Side-chain preferences of a nanobody designed against a Bacillota protein

The starting design was a 124-residue nanobody modelled against a dinitrogenase iron-molybdenum cofactor biosynthesis domain-containing protein from Bacillota. Its CDR2 loop lay along a target strand, while CDR3 covered a neighbouring helix and loop. All structures, and all effects of mutation on binding, were computed rather than measured.

Target sequence: MMRIAIPLADGDVAPHVGHCRSYLIADVEDGKVVHTEEVANPGHGPGGPPPVFLANQGVNLVLAWGIPQHARELFRRHGVEYIVGCHGEARRVLQDYLAGTLKLTDQGLEGDGCSCH

Starting nanobody: EVQLLESGGGEVQPGGSLRLSCAASGFTVSDYYMSWYRQAPGKQREWVSYIGVAGKTYYAESVKGRFTISRDNAKNTLYLQMSSLRAEDTAVYYCAKSDYMLPGPRVNEANLVWGQGTLVTVKP

Modelled complex:
Amino acid sequence: MMRIAIPLADGDVAPHVGHCRSYLIADVEDGKVVHTEEVANPGHGPGGPPPVFLANQGVNLVLAWGIPQHARELFRRHGVEYIVGCHGEARRVLQDYLAGTLKLTDQGLEGDGCSCH
Amino acid sequence: EVQLLESGGGEVQPGGSLRLSCAASGFTVSDYYMSWYRQAPGKQREWVSYIGVAGKTYYAESVKGRFTISRDNAKNTLYLQMSSLRAEDTAVYYCAKSDYMLPGPRVNEANLVWGQGTLVTVKP
């Protein structure tokens, strides 16, 4: 059992792991998605910053476009694996990851990781 | 240039132990998914273990409980501690660097960089 989170912006992977309205949360067993839901991003409410919130949701892996260094440190501290450079429709990114065909952008992301517009 | 140099292989009796090392240059091992593979004579290369960027470890069922993957960030080196070795563990062992690994034993071929390998021989 593995729980994967993808930050959402209008169905696409959001440019920044913490600047999104919601996360797509997928439960995966034996390489297959068995459940998905959208979970609102509480911001900096009682759940803490986004890496802490996601860890508390039981997330094992984050597929994101951009993750700033301080968030990467928090993910590592809380045992949450991550992949940066995920781009495009979030559900397609999830399927491509599970199929082993996901291609990552090689744009190094520092700071906010935004490639907006 | 990215380079991976394996060492620590050798000949060992059944039940014995070895520690393999993979010295990395051109990148920082803790920023990548690092893995070990092996290839026995006449067989296809198979995945053995990987360690993720957050330090989570994964093992092929055939080595689970006997092998331990680890890394030393100060030496920029990946390790495989092997114990309770068996004849079927005889193989050339390779370390590899990738941008991500799939859940479980599946291999992502994208951006995979290999070392040259170190031979482990377990006497029959």

Residues are numbered sequentially along each chain, not by an antibody convention. The backbone of binder residues 53 to 56 hydrogen-bonded to target Glu81, and binder Tyr33, in CDR1, bonded to that glutamate and the backbone of target Tyr82. In CDR3, Tyr100 rested on a hydrophobic patch formed by target Ile83, Tyr97, Leu102 and Leu104. Each trial mutated the best design so far, called the template, and was compared with it.

Following Gly52→Met/Leu102→Val, predicted binding was sharply reduced. No reliable pose emerged. Gly52 had lain at the edge of target Glu81, so methionine may have crowded the strand, but the two mutations were not separated.

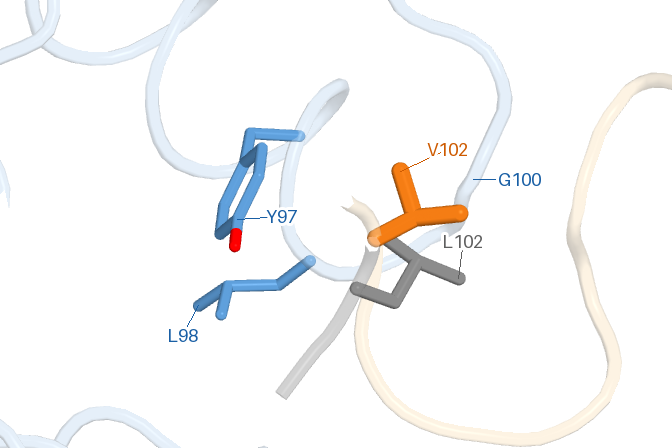
Leu102→Val near target Tyr97 and Gly100, with the old side chain gray, the new one orange and target residues blue. Only one of the repeated predictions is pictured each time, with dashes for its possible hydrogen bonds; the text follows the consensus of the predictions, so the two can differ.

According to the structural model, Ala54→Ser/Asp99→Glu greatly decreased binding. Ala54 had nestled against target Arg76, Gly79 and Glu81, and Asp99 against target Leu104. The variant could not be placed with confidence, leaving the cause unclear.

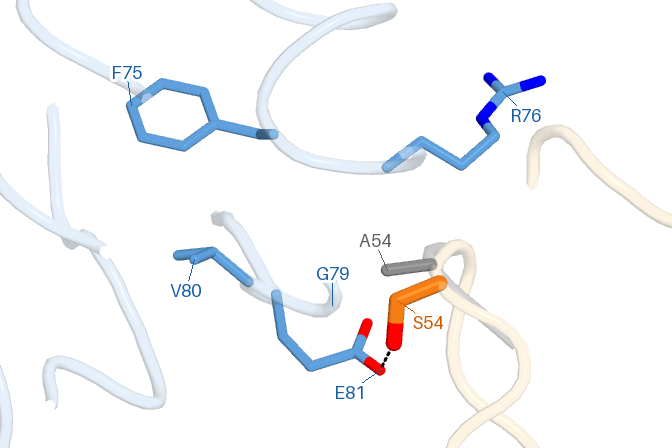
Ala54→Ser beside target Arg76, Gly79 and Glu81.

The Lys56→Asn variant outperformed the template in predicted binding and replaced it. Asparagine kept lysine's contacts with target Glu81 and added hydrogen bonds to that residue and the backbone of target Gly79. Its short amide, able to donate and accept hydrogen bonds, apparently suited this polar edge.

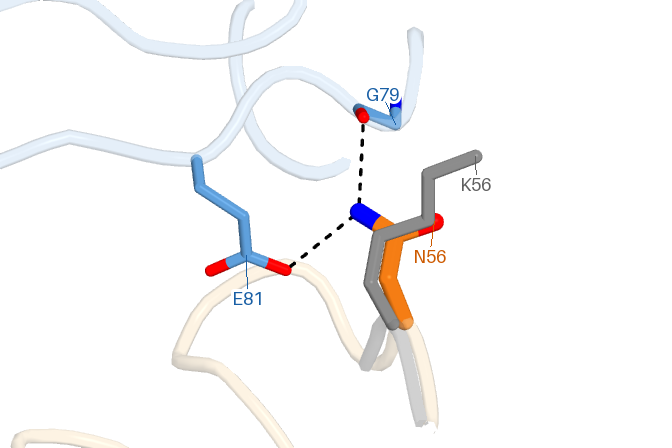
Lys56→Asn beside target Gly79 and Glu81.

After Asp99→Ala/Leu102→Val, computed binding was enhanced, and both mutations were retained. Valine lay against target Tyr97, whereas leucine had rested on target Gly100. Binder Pro103 gained contact with target Met2, although binder Arg106 lost its bond to the target Leu98 backbone. Ala99 only grazed target Ile83 and Leu104, so removing a charge beside these hydrophobic residues may have helped. Tolerance of valine here also pointed to Met52 as the likelier problem in the first trial.

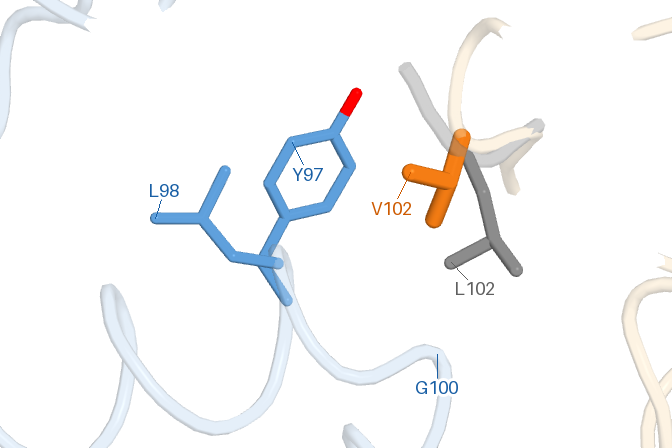
Leu102→Val beside target Tyr97, Leu98 and Gly100.

In the model, Asn56→Lys/Ser98→Ala weakened binding considerably. The restored lysine lost the hydrogen bonds to target Gly79 and Glu81. Binder residue 98 made no stable target contact in either form, so the lysine was the more evident cause.

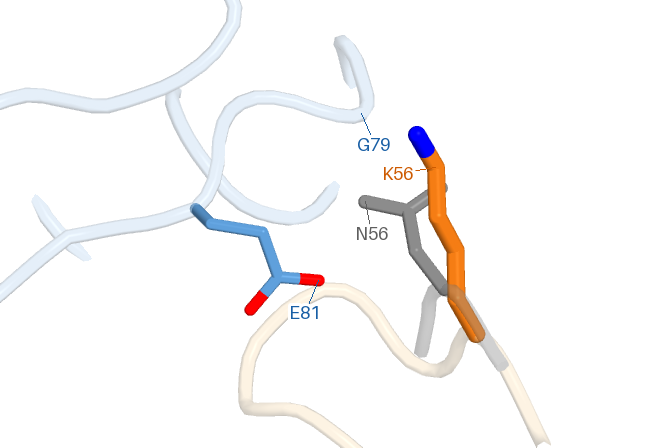
Asn56→Lys beside target Gly79 and Glu81.

The Asn56→Arg/Pro105→Gly variant was predicted to bind better and became the template. Arginine preserved the bond to the target Gly79 backbone and its own backbone bond to target Glu81, while its longer side chain reached target Asn60. Binder Gly55 gained a backbone bond to that glutamate, and binder Tyr33 left it for target Ile83. Position 105 had no lasting target contact before or after, although glycine could have helped by relaxing CDR3.

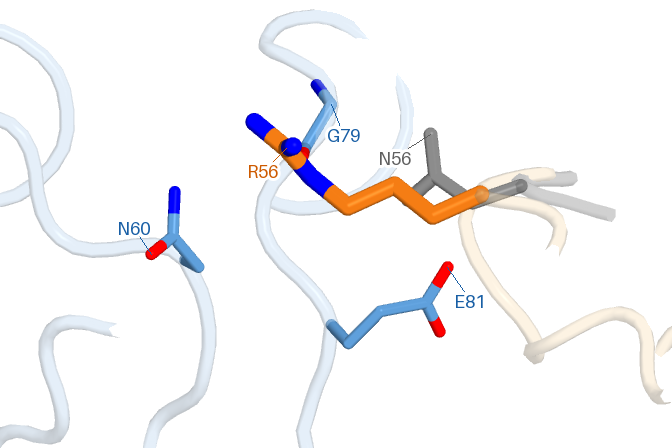
Asn56→Arg beside target Asn60, Gly79 and Glu81.

Following Arg56→Phe/Tyr100→Ile, predicted binding fell steeply. Phenylalanine, lacking a side-chain donor, lost the bond to target Gly79. Isoleucine still touched much of the hydrophobic patch but lost tyrosine's bonds to the backbone of target Gly100 and Leu102. The pose shifted, and new salt bridges from binder Asp31 to target Arg72 and Arg76 did not compensate.

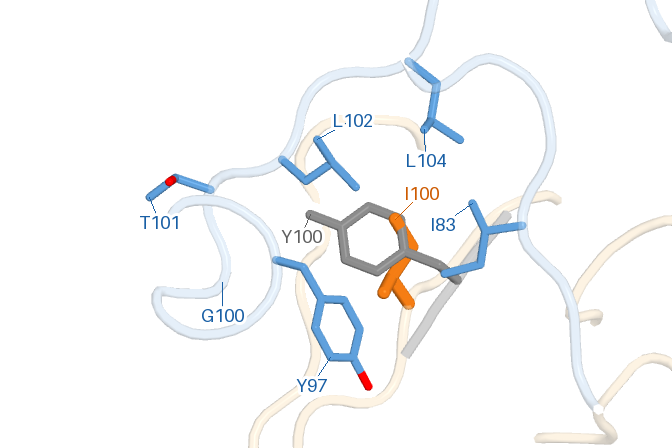
Tyr100→Ile among target Ile83, Tyr97, Leu102 and Leu104.

The model indicated that Gly55→His/Met101→Ile greatly decreased binding. Both positions kept their backbone bonds, to target Glu81 and Tyr97 respectively, although binder Arg56 left target Asn60. These contacts hardly explained so large a loss; the CDR2 turn may have needed glycine's flexibility.

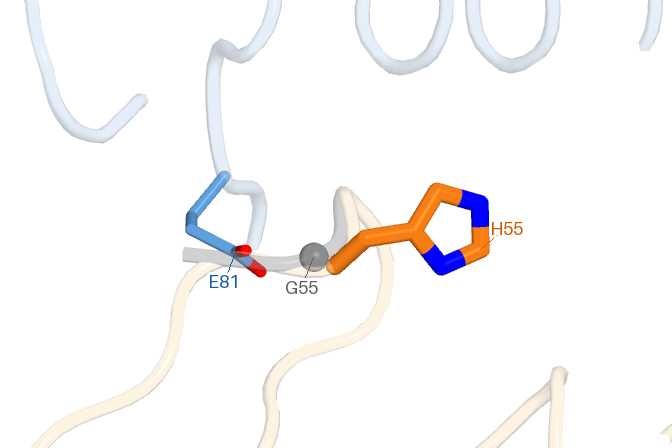
Gly55→His beside target Glu81.

The Val107→Thr variant paralleled the template in predicted binding and was not kept. These similarly sized side chains both merely brushed target Gly100, consistent with a peripheral position. A new bond from binder Asn108 to the target Leu102 backbone brought no evident benefit.

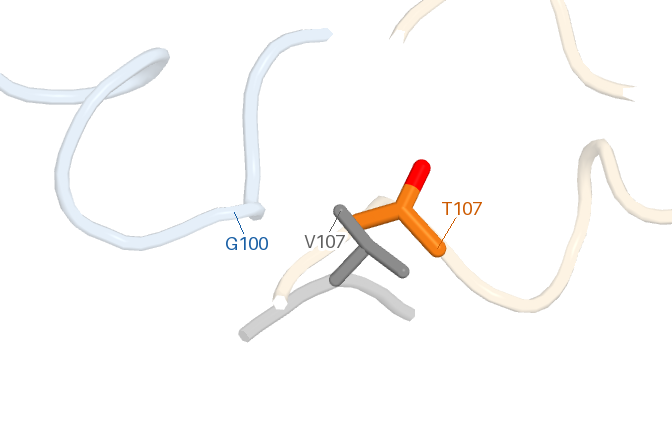
Val107→Thr near target Gly100.

With Val53→Ile, computed binding was essentially unaltered, and the template stood. Isoleucine retained the contacts with target Glu81 and Tyr82 and reached target Arg76. That arginine gained a salt bridge to binder Asp31 but lost contact with binder Ala54, suggesting an even exchange.

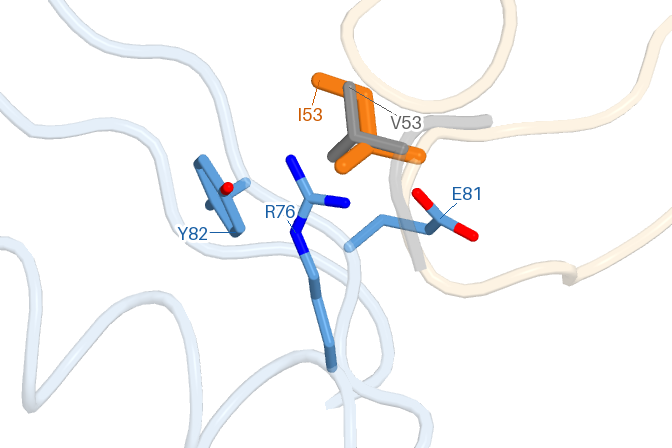
Val53→Ile beside target Arg76, Glu81 and Tyr82.

According to the model, Tyr33→Asn/Asn108→Thr strongly decreased binding. The short Asn33 scarcely reached the strand where tyrosine had bonded to the target Tyr82 backbone and leaned on target Ile83. Thr108 touched target Gly100 but lacked the former backbone-to-backbone bond. The nanobody shifted, and its Arg56 lost hold of target Asn60 and Gly79, suggesting that one or both replaced residues had steadied the pose.

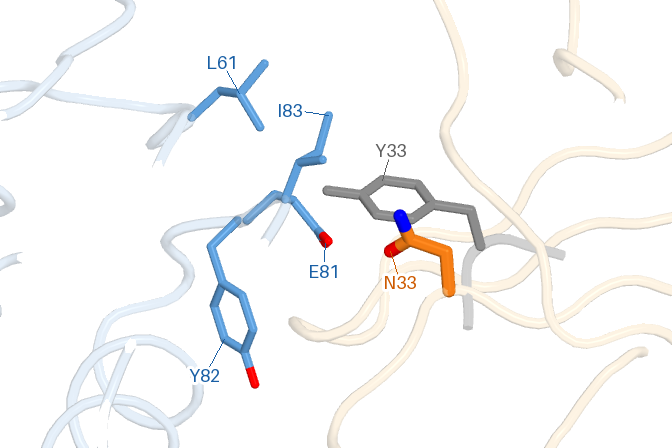
Tyr33→Asn near target Glu81, Tyr82 and Ile83.

The Val102→Met/Val107→Ser variant underperformed the template in modelled binding. Methionine extended beyond target Tyr97 to Leu98 and Gly100, while serine made no persistent contact and binder Arg56 left target Asn60. Broader contact around the helix thus did not ensure improvement.

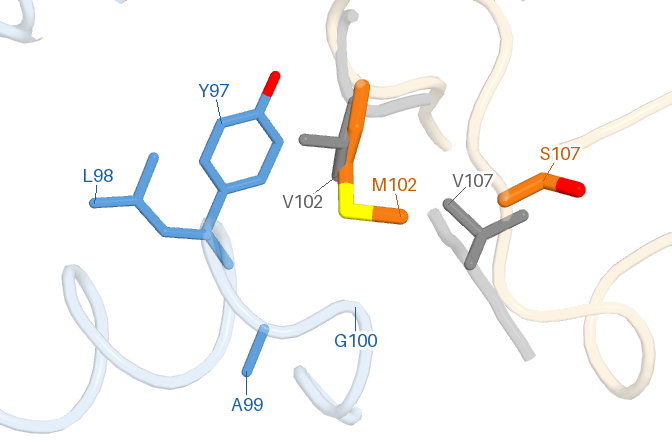
Val102→Met/Val107→Ser near target Tyr97, Leu98 and Gly100.

Following Val53→Arg/Val102→Asp, predicted binding was much reduced. Arginine added a salt bridge to target Asp112 and a bond to the target Tyr82 backbone, but aspartate put a charge against target Tyr97 and Gly100. The cost of stripping water from that carboxylate may have outweighed the gains, although neither mutation was tested alone.

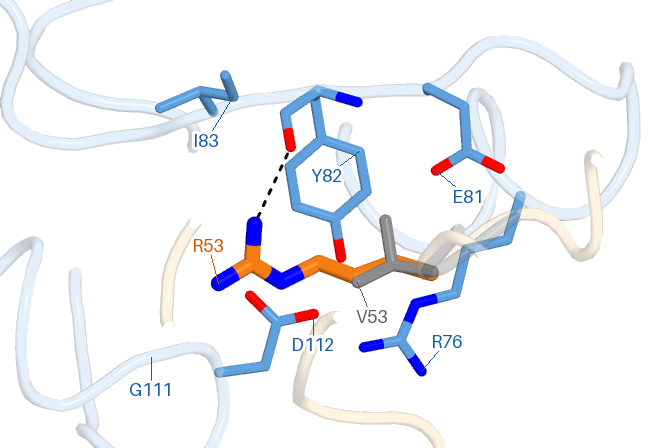
Val53→Arg near target Glu81, Tyr82 and Asp112.

In the model, Tyr100→Lys/Arg106→Lys severely decreased binding. No dependable pose was found. Arg106 had only skimmed the target, so the likelier cause was replacing the aromatic ring on the hydrophobic patch with a flexible, charged chain.

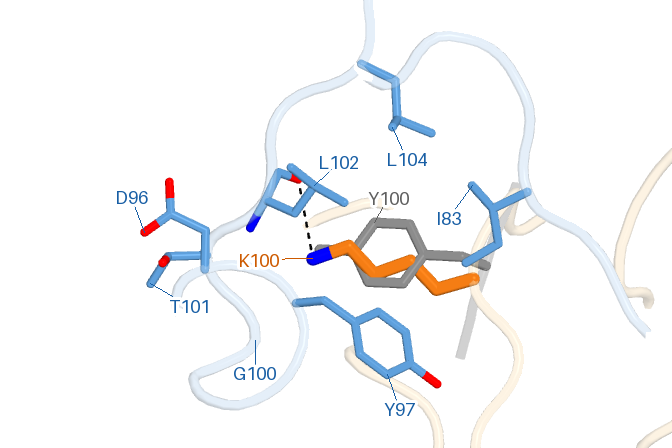
Tyr100→Lys among target Ile83, Tyr97, Leu102 and Leu104.

The Tyr32→Trp/Val53→Ile variant roughly matched the template in predicted binding and was not adopted. Tryptophan reached target Leu109 and Glu110, whereas tyrosine had made no regular contact, and isoleucine again took over target Arg76 from binder Ala54. Since Val53→Ile alone had been neutral, the larger ring apparently added little.

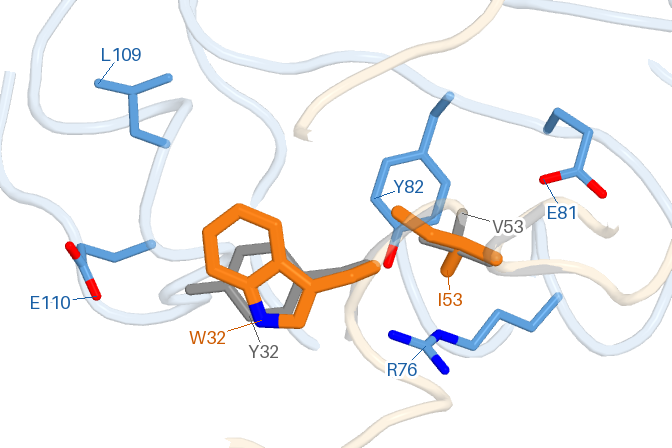
Tyr32→Trp/Val53→Ile near target Arg76, Tyr82, Leu109 and Glu110.

After Tyr33→Phe/Arg56→Tyr, computed binding dropped markedly. Phenylalanine stayed against target Ile83 but, lacking the hydroxyl, lost the bond to the target Tyr82 backbone. Tyr56 lost the bond to target Gly79 and the contact with target Asn60. Aromatic packing seemed a poor substitute for these polar interactions.

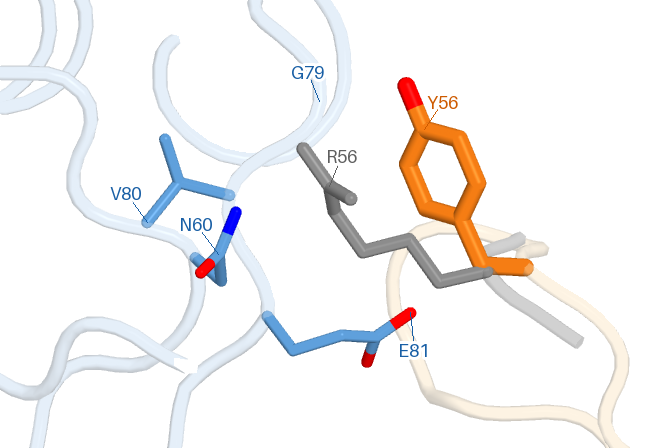
Arg56→Tyr near target Asn60, Gly79 and Glu81.

The model predicted that Tyr100→Ile/Val102→Leu greatly decreased binding. It gave no trustworthy pose. Leucine had been tolerated at binder position 102 in the starting design, so suspicion fell on the loss of Tyr100, with its ring packing and hydrogen bonds.

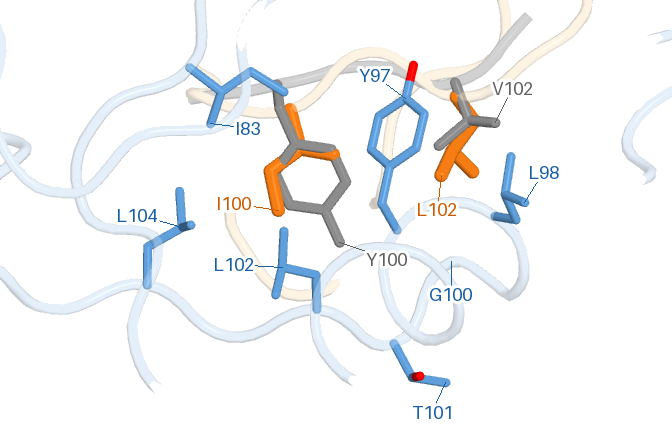
Tyr100→Ile/Val102→Leu near target Ile83, Tyr97, Gly100 and Leu104.

The best design overall carried Lys56→Arg/Asp99→Ala/Leu102→Val/Pro105→Gly. It was predicted to bind far better than the starting design, with a confidently modelled interface.

Final nanobody: EVQLLESGGGEVQPGGSLRLSCAASGFTVSDYYMSWYRQAPGKQREWVSYIGVAGRTYYAESVKGRFTISRDNAKNTLYLQMSSLRAEDTAVYYCAKSAYMVPGGRVNEANLVWGQGTLVTVKP

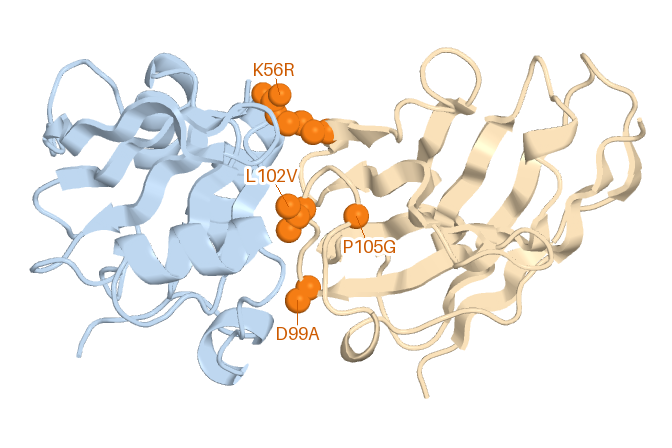
The final complex, with the target pale blue, the binder pale orange and side chains differing from the start as orange spheres.

The predictions favoured a binder that held two neighbouring sites. Along the strand, the backbone of binder residues 53 to 56 gripped target Glu81, with valine or isoleucine at 53 and the small Ala54 and Gly55 in the turn. Position 56 did best with a side chain that hydrogen-bonded to the target Gly79 backbone, as asparagine and arginine did, and position 33 with a tyrosine bonding to the target Tyr82 backbone. At the hydrophobic patch, the preferred binder combined Tyr100, offering both ring and hydroxyl, with a small, uncharged residue at 99, a compact nonpolar one at 102 and a backbone bond from Asn108 to target Gly100.

The predictions disfavoured replacing either tyrosine, placing lysine or an aromatic ring at 56, enlarging the small CDR2 residues, or bringing charge against target Tyr97, although most of this evidence came from paired mutations. Extra peripheral contacts counted for little compared with preserving the central packing and the hydrogen bonds to the target's backbone.